Biochemist: The target is the UPF0235 protein DEALK_10200, or possibly one domain of it: MSQAYVNFRVQPGAKKTEAVGFYAGSIKIKVAAVPEKGAANAALIEYLSRELGLPKDAIQIIRGHFGRNKSVAFEGLTPEEVKRRLIP

The starting binder is a nanobody, numbered sequentially rather than by an antibody scheme: QVQLVESGGGLVQAGGSLRLSCAASGFTRRILEMHWYRQAPGKEREWVAAIVTVDDTTHYADSVKGRFTISRDNAKNTVYLQMNSLKPEDTAVYYCNVMVEKDDDDYEEYWGQGTQVTVSA

Structure prediction before any mutation:
């Protein structure tokens, strides 16, 4: 088991980055980032790295780099482990 | 009118190579990402590879890393999938998928009709 793919719906402009629930097969995450697109993606990866206990290079956005619906690949966890750790 | 035309599929023996092409035409907005997906009989469609057009950053599914290479020709809006060291489990219909700029926070996606790749033992 090398990669898990998990879909996210990202809502920028929040005070704090946090996973807030499950929606239509995706995890909804509010992101505390300036309106610059690169900052939002970096903030997302940093949050996921911290919450999941994974190094940043084990987390890659593979789809939706410029949109709110994103697919992220994770090394070292199953999709269920990712979902459980983010929405306990 | 928007078109995605896949080509390059066929029958090949295990260990062989194929190069898939997907020519995108009729798009008036920027193509942001180009992807390959595949679907084997009786299985769900699975992601294979991606290229981000702004900087040509590439991503691959673990099952194809080291064997497949995604690339593109910006002048022709064409994406390629070079498939080396093919295995019978790579047998599938391969689909081109493009994501096109709609606004800063949104995109449209388009799918090709698919090209069959069959890898015999």
């Amino acid at each position: 088991m090398s990669q898990a793919y998990v879909n996210f719906r990202v809502q920028p402009g929040a005070k704090k980055t946090e996973a807030v629930g499950f929606y239509a097969g995706s995890i909804k995450i509010k992101v505390a980032a300036v309106p610059e697109k690169g900052a939002a993606n970096a903030a997302l990866i940093e949050y996921l790295s911290r919450e999941l206990g994974l190094p940043k290079d084990a987390i890659q956005i593979i789809r939706g780099h410029f949109g709110r619906n994103k697919s992220v690949a994770f090394e070292g966890l199953t999709p269920e482990e990712v979902k459980r750790r983010l929405i306990p | 009118q928007v078109q995605l035309v896949e080509s390059g599929g066929g029958l090949v023996q295990a260990g062989g190579s194929l190069r898939l092409s997907c020519a995108a035409s009729g798009f008036t907005r920027r193509i942001l990402e180009m992807h390959w997906y595949r679907q084997a009989p009786g299985k769900e469609r699975e992601w294979v590879a991606a290229i981000v057009t702004v900087d040509d950053t590439t991503h691959y599914a673990d099952s194809v890393k080291g064997r497949f290479t995604i690339s593109r020709d910006n002048a022709k809006n064409t994406v390629y999938l070079q498939m080396n060291s093919l295995k019978p489990e790579d047998t599938a219909v391969y689909y081109c998928n493009v994501m096109v700029e709609k606004d800063d926070d949104d995109y449209e996606e388009y799918w090709g009709q698919g090209t069959q790749v069959t890898v015999s033992a």

Where do they meet?

Structural biologist: Mainly along the target's strand from Q60 to R63 and the following loop, G64 to R68. The binder's E33, H35, Y37, N97, M99 and E109 surround the target's R63, while its L32, V52 and V54 lie against F66. Every structure and binding effect here is computed, not measured.

Biochemist: What would you expect the binder replacement M99E to do to binding strength?

Structural biologist: Probably weaken it greatly. M99, in CDR3, rests against the target's R63, and with glutamate the complex has no dependable model. An acid might seem to suit arginine, but this spot may need nonpolar contact. The starting sequence remains the working design.

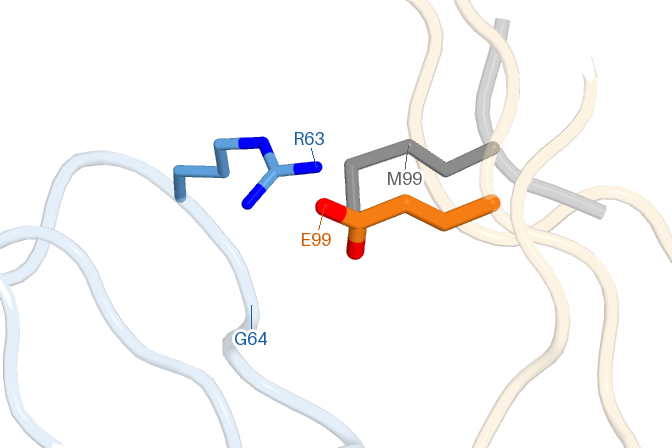
M99E beside the target's R63 and G64, with the old side chain gray, the new one orange and target residues blue. Throughout, dashed lines are the polar contacts of just the one model drawn; the description keeps to bonds found in a majority of the models.

Biochemist: Does H59L weaken or strengthen the association?

Structural biologist: It is predicted to strengthen it. The CDR2 histidine only grazes the target's Q60, I61, I62 and H65, whereas leucine settles against Q60 and I62. Its nonpolar side chain probably matches I62 better. H59L enters the working design.

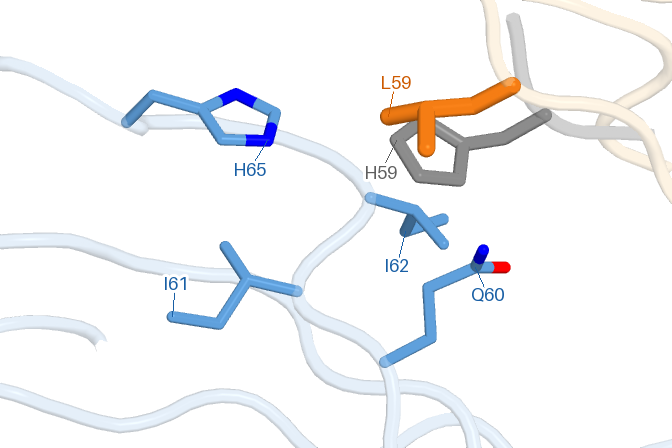
H59L with the target's Q60, I61, I62 and H65.

Biochemist: How does E33Y/M99R affect the favourability of binding?

Structural biologist: It drops steeply in the prediction, with no reliable arrangement of the chains. E33, in CDR1, normally lies against the target's R63 and H65 and hydrogen-bonds to H65 and the G64 and H65 backbone. Tyrosine may not fit that network, and R99 could repel R63. We keep neither.

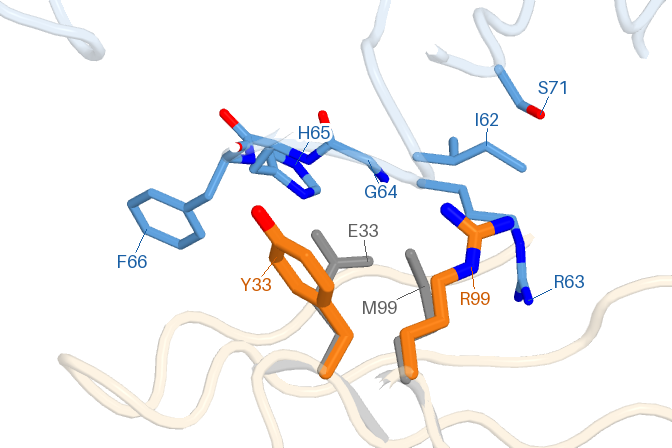
E33Y/M99R overlaid on the earlier pose, with the target's I62 through F66 and S71.

Biochemist: Does L59K/N97S help or hurt?

Structural biologist: It hurts badly in the model. K59 still touches the target's Q60 and hydrogen-bonds to H65 and the I61 backbone, but loses the packing on I62. In CDR3, S97 gives up asparagine's hydrogen bond to R63, perhaps being too short. The binder's E33, M99 and Y107 gain contact with G64, evidently without compensating. Either replacement could be responsible, and both are dropped.

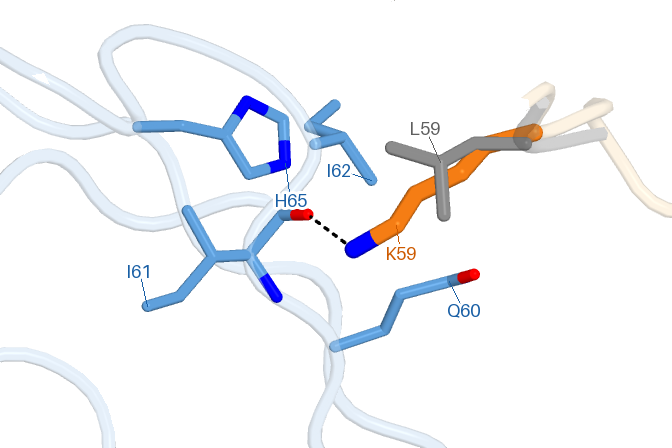
L59K with the target's Q60, I61, I62 and H65.

Biochemist: If we make E33G/M99E, do we lose affinity?

Structural biologist: Yes, predicted affinity falls sharply, and no credible complex emerges. Glycine removes the side chain that bonds to the target's G64 and H65. M99E is already damaging alone, so this says little about glycine itself. The working design stands.

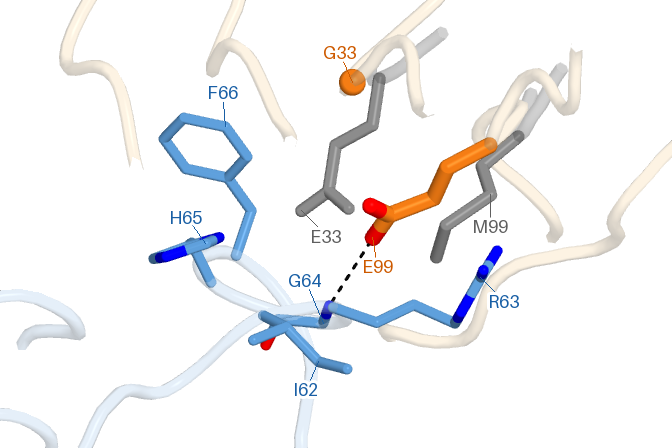
E33G/M99E with the target's I62 through F66.

Biochemist: What do you expect from E33S/D105N?

Structural biologist: Probably much weaker binding, with no settled placement. In the working design, D105 in CDR3 lies against the target's R68 and forms a salt bridge with it. Asparagine removes that charge, while serine probably cannot reach E33's partners. The two effects can't be separated, and neither replacement stays.

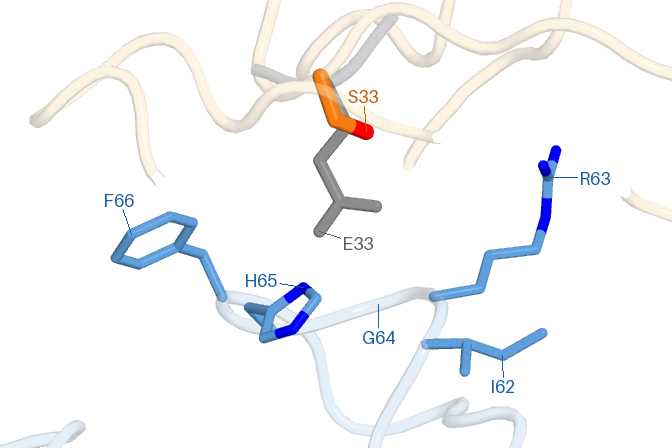
E33S superimposed on the earlier pose, with the target's I62 through F66.

Biochemist: Does H35N/D105L strengthen or weaken the association?

Structural biologist: The prediction is a severe weakening, with the binder's position left uncertain. H35, in CDR1, packs against the target's R63, and the smaller asparagine may leave a gap. Leucine at 105 cannot form the salt bridge to R68. This round alone cannot say which matters, and we pass over the pair.

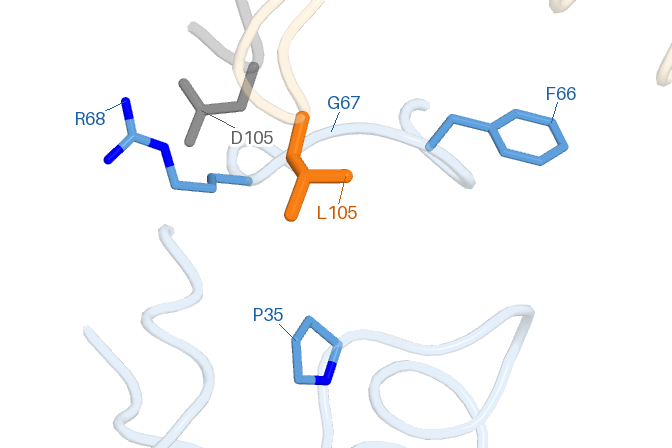
D105L with the target's P35, F66, G67 and R68.

Biochemist: How favourable is binding with V52A?

Structural biologist: Far less so, as computed, and no trustworthy docking remains. V52, in CDR2, sits against the target's H65 and F66. Alanine is still nonpolar, so the likely problem is lost volume beside those rings. Valine stays.

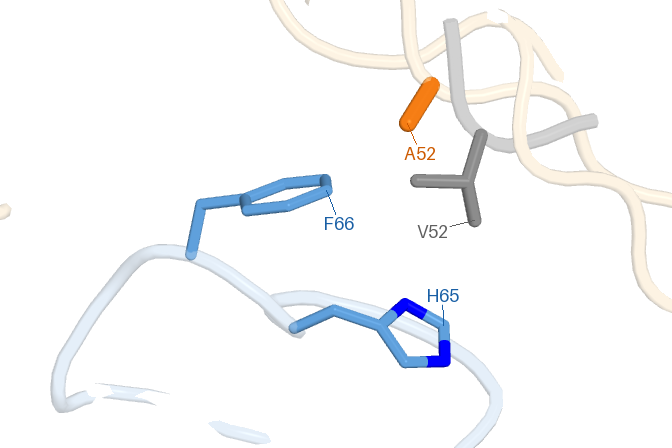
V52A with the target's H65 and F66.

Biochemist: Is E33G/V52I a help or a hindrance?

Structural biologist: A large predicted hindrance, again without a dependable complex. Isoleucine adds bulk against the target's H65 and F66, which could fill space or crowd it. With E33's hydrogen bonds also removed, we can't judge isoleucine separately. Neither is adopted.

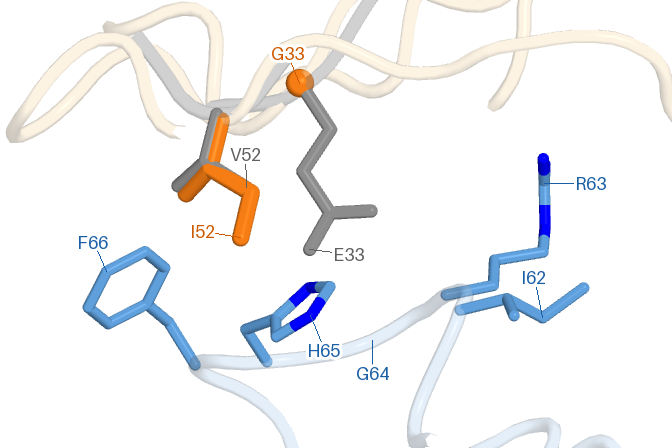
E33G/V52I laid over the earlier pose, with the target's I62 through F66.

Biochemist: Does E33R cost us affinity?

Structural biologist: Yes, a great deal in the prediction, and the chains find no convincing fit. This round isolates position 33. Arginine puts a long, positive hydrogen-bond donor beside the target's R63, where glutamate accepts bonds from the G64 and H65 backbone. Both charge and bonding seem mismatched, so E33 stays.

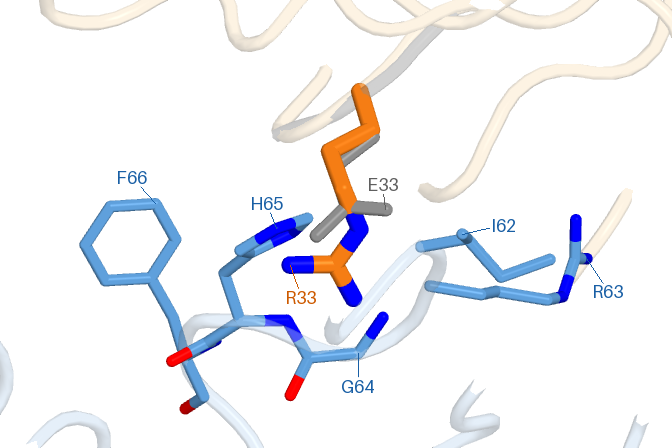
E33R overlaid on the earlier pose, with the target's I62 through F66.

Biochemist: What should E33L/Y107D do to binding?

Structural biologist: Probably weaken it heavily, since no reliable binding mode appears. Leucine is roughly glutamate's size, but its side chain cannot hydrogen-bond to the target's loop. Y107, in CDR3, only brushes R63 and N69 in the working design, which makes position 33 the likelier cause, though that is unproven. Both are set aside.

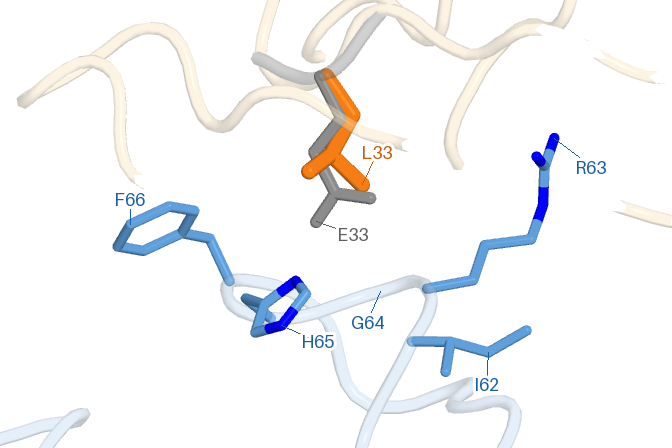
E33L placed on the earlier pose, with the target's I62 through F66.

Biochemist: Does A50Q loosen or tighten the association?

Structural biologist: It is predicted to loosen it drastically, leaving no clear pose. A50, in CDR2, makes only glancing contact with the target's I62, so lost contacts hardly explain this. There may simply be no room for a longer, polar side chain. We keep alanine.

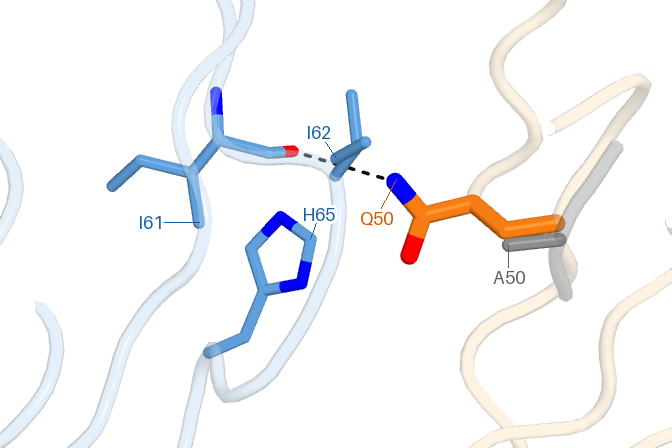
A50Q with the target's I61, I62 and H65.

Biochemist: How is the favourability of binding affected by D105L/Y107L?

Structural biologist: It is essentially unchanged in the model. L105 trades the salt bridge for a backbone-to-backbone hydrogen bond with the target's R68, and the binder's D106 takes over the charge pairing. L107 nestles against G64, F66 and G67. So D105L can be tolerated, which casts suspicion on H35N in its earlier pairing. With no clear gain, the working design is unchanged.

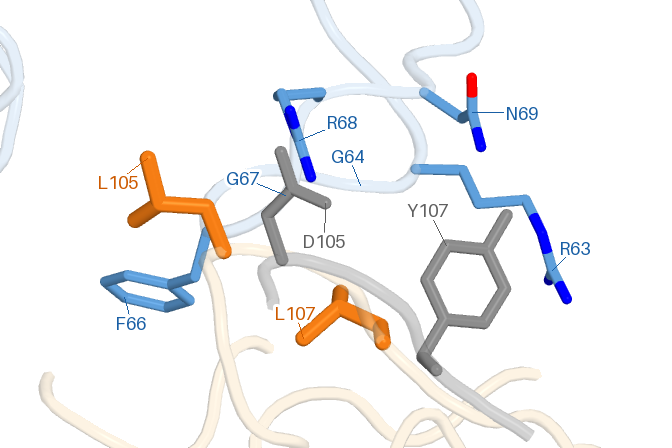
D105L/Y107L with the target's R63, G64 and F66 through N69.

Biochemist: Does E101R/D105L help or hurt?

Structural biologist: It helps predicted binding. E101, in CDR3, has no lasting target contact, whereas arginine reaches the backbone of the target's F66 with a hydrogen bond. L105 makes the backbone bond to R68 and also packs against it. The binder's D106 again pairs with R68, and Y107 now touches G64. The arginine plausibly contributes, but it is never tried alone. Both join the working design.

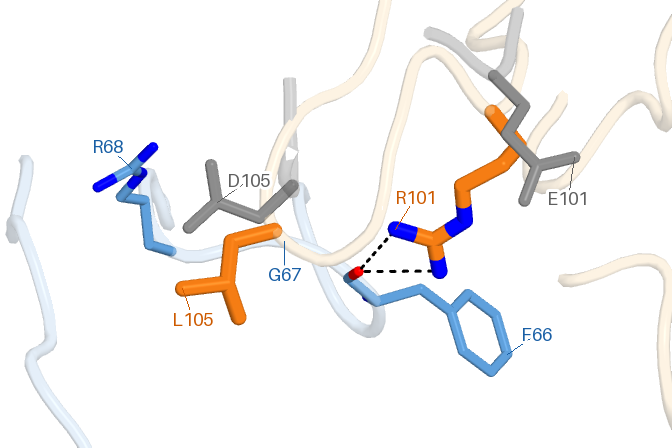
E101R/D105L with the target's F66, G67 and R68.

Biochemist: If we make E33N/D106S, does affinity fall?

Structural biologist: Yes, the computed loss is large, and the complex becomes ill-defined. Asparagine can hydrogen-bond, but it is shorter than E33 and uncharged. S106 removes the acid that now pairs with the target's R68. Either loss could matter, and both acids stay.

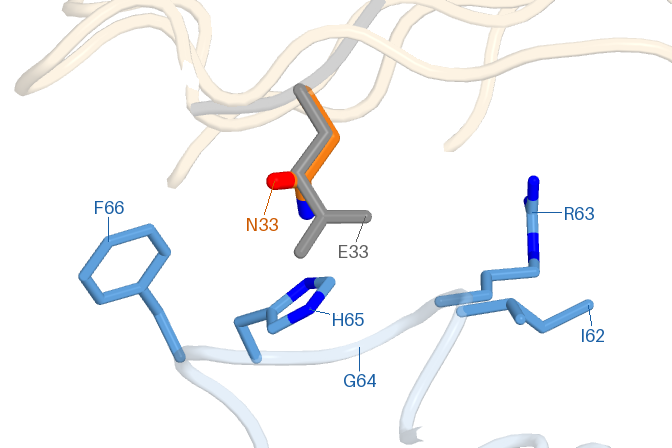
E33N superimposed on the earlier pose, with the target's I62 through F66.

Biochemist: What would you expect N97D/M99L to do?

Structural biologist: Probably strengthen binding. D97 turns a hydrogen bond with the target's R63 into a salt bridge, and L99 preserves methionine's nonpolar packing there. The binder's D106 also gains a salt bridge to the target's R9. Set beside M99E, this suggests that an acid near R63 must be in the right place, though neither replacement can take sole credit. Both are carried forward.

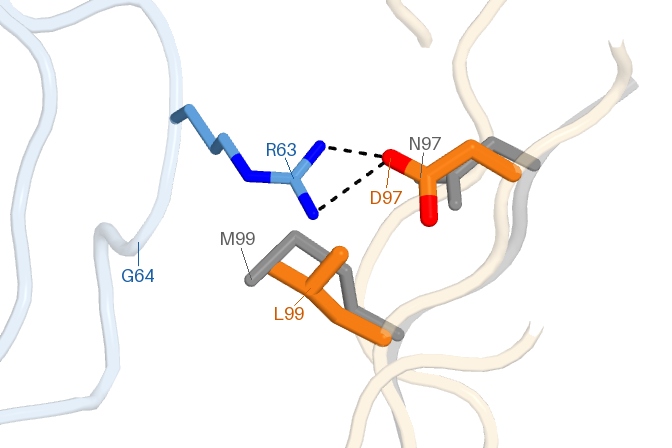
N97D/M99L with the target's R63 and G64.

Biochemist: Does R30P weaken or strengthen the association?

Structural biologist: Neither, to any clear degree, in the prediction. This CDR1 position makes no steady contact with the target as arginine or proline, which probably explains the indifference. We retain R30.

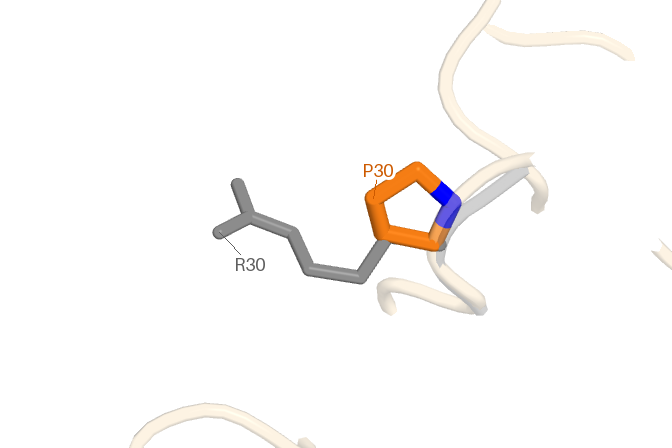
R30P, with no target residue near enough to be drawn.

Biochemist: Which design comes out best overall?

Structural biologist: The one carrying H59L/N97D/M99L/E101R/D105L: QVQLVESGGGLVQAGGSLRLSCAASGFTRRILEMHWYRQAPGKEREWVAAIVTVDDTTLYADSVKGRFTISRDNAKNTVYLQMNSLKPEDTAVYYCDVLVRKDDLDYEEYWGQGTQVTVSA

Its predicted binding is far better than the starting design's, although the modelled interface is only moderately certain.

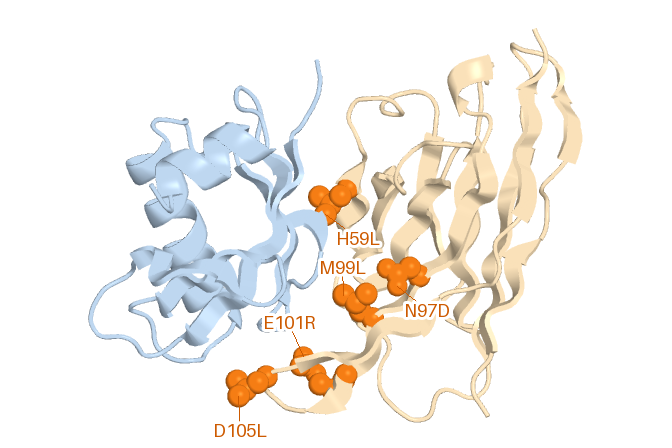
The whole final complex, with the target pale blue, the binder pale orange and side chains that differ from the start as orange spheres.

Biochemist: So what does this target want from a binder?

Structural biologist: The predictions favour enclosing the target's R63 with both charge and packing: the binder's D97 and E109 form salt bridges, Y37 a hydrogen bond, and H35 and L99 lie alongside. They favour glutamate at binder position 33, bonding to the G64 and H65 stretch. Every variant lacking it fares far worse, though only arginine is tried alone.

They also favour nonpolar cover, with the binder's L32, V52 and V54 on the target's F66, and W47 and L59 on I62. In CDR3, the preferred arrangement has R101 bonding to the F66 backbone, L105 against R68, and an acid at 106 pairing with R68 and R9. Some of these supports, including Y37, W47 and E109, are never varied, so their importance is inferred from contacts.

The predictions argue against a charge at binder position 99, reversing the charge at 33, shrinking V52, or putting a long polar side chain at 50, where contact looks slight but space may be tight.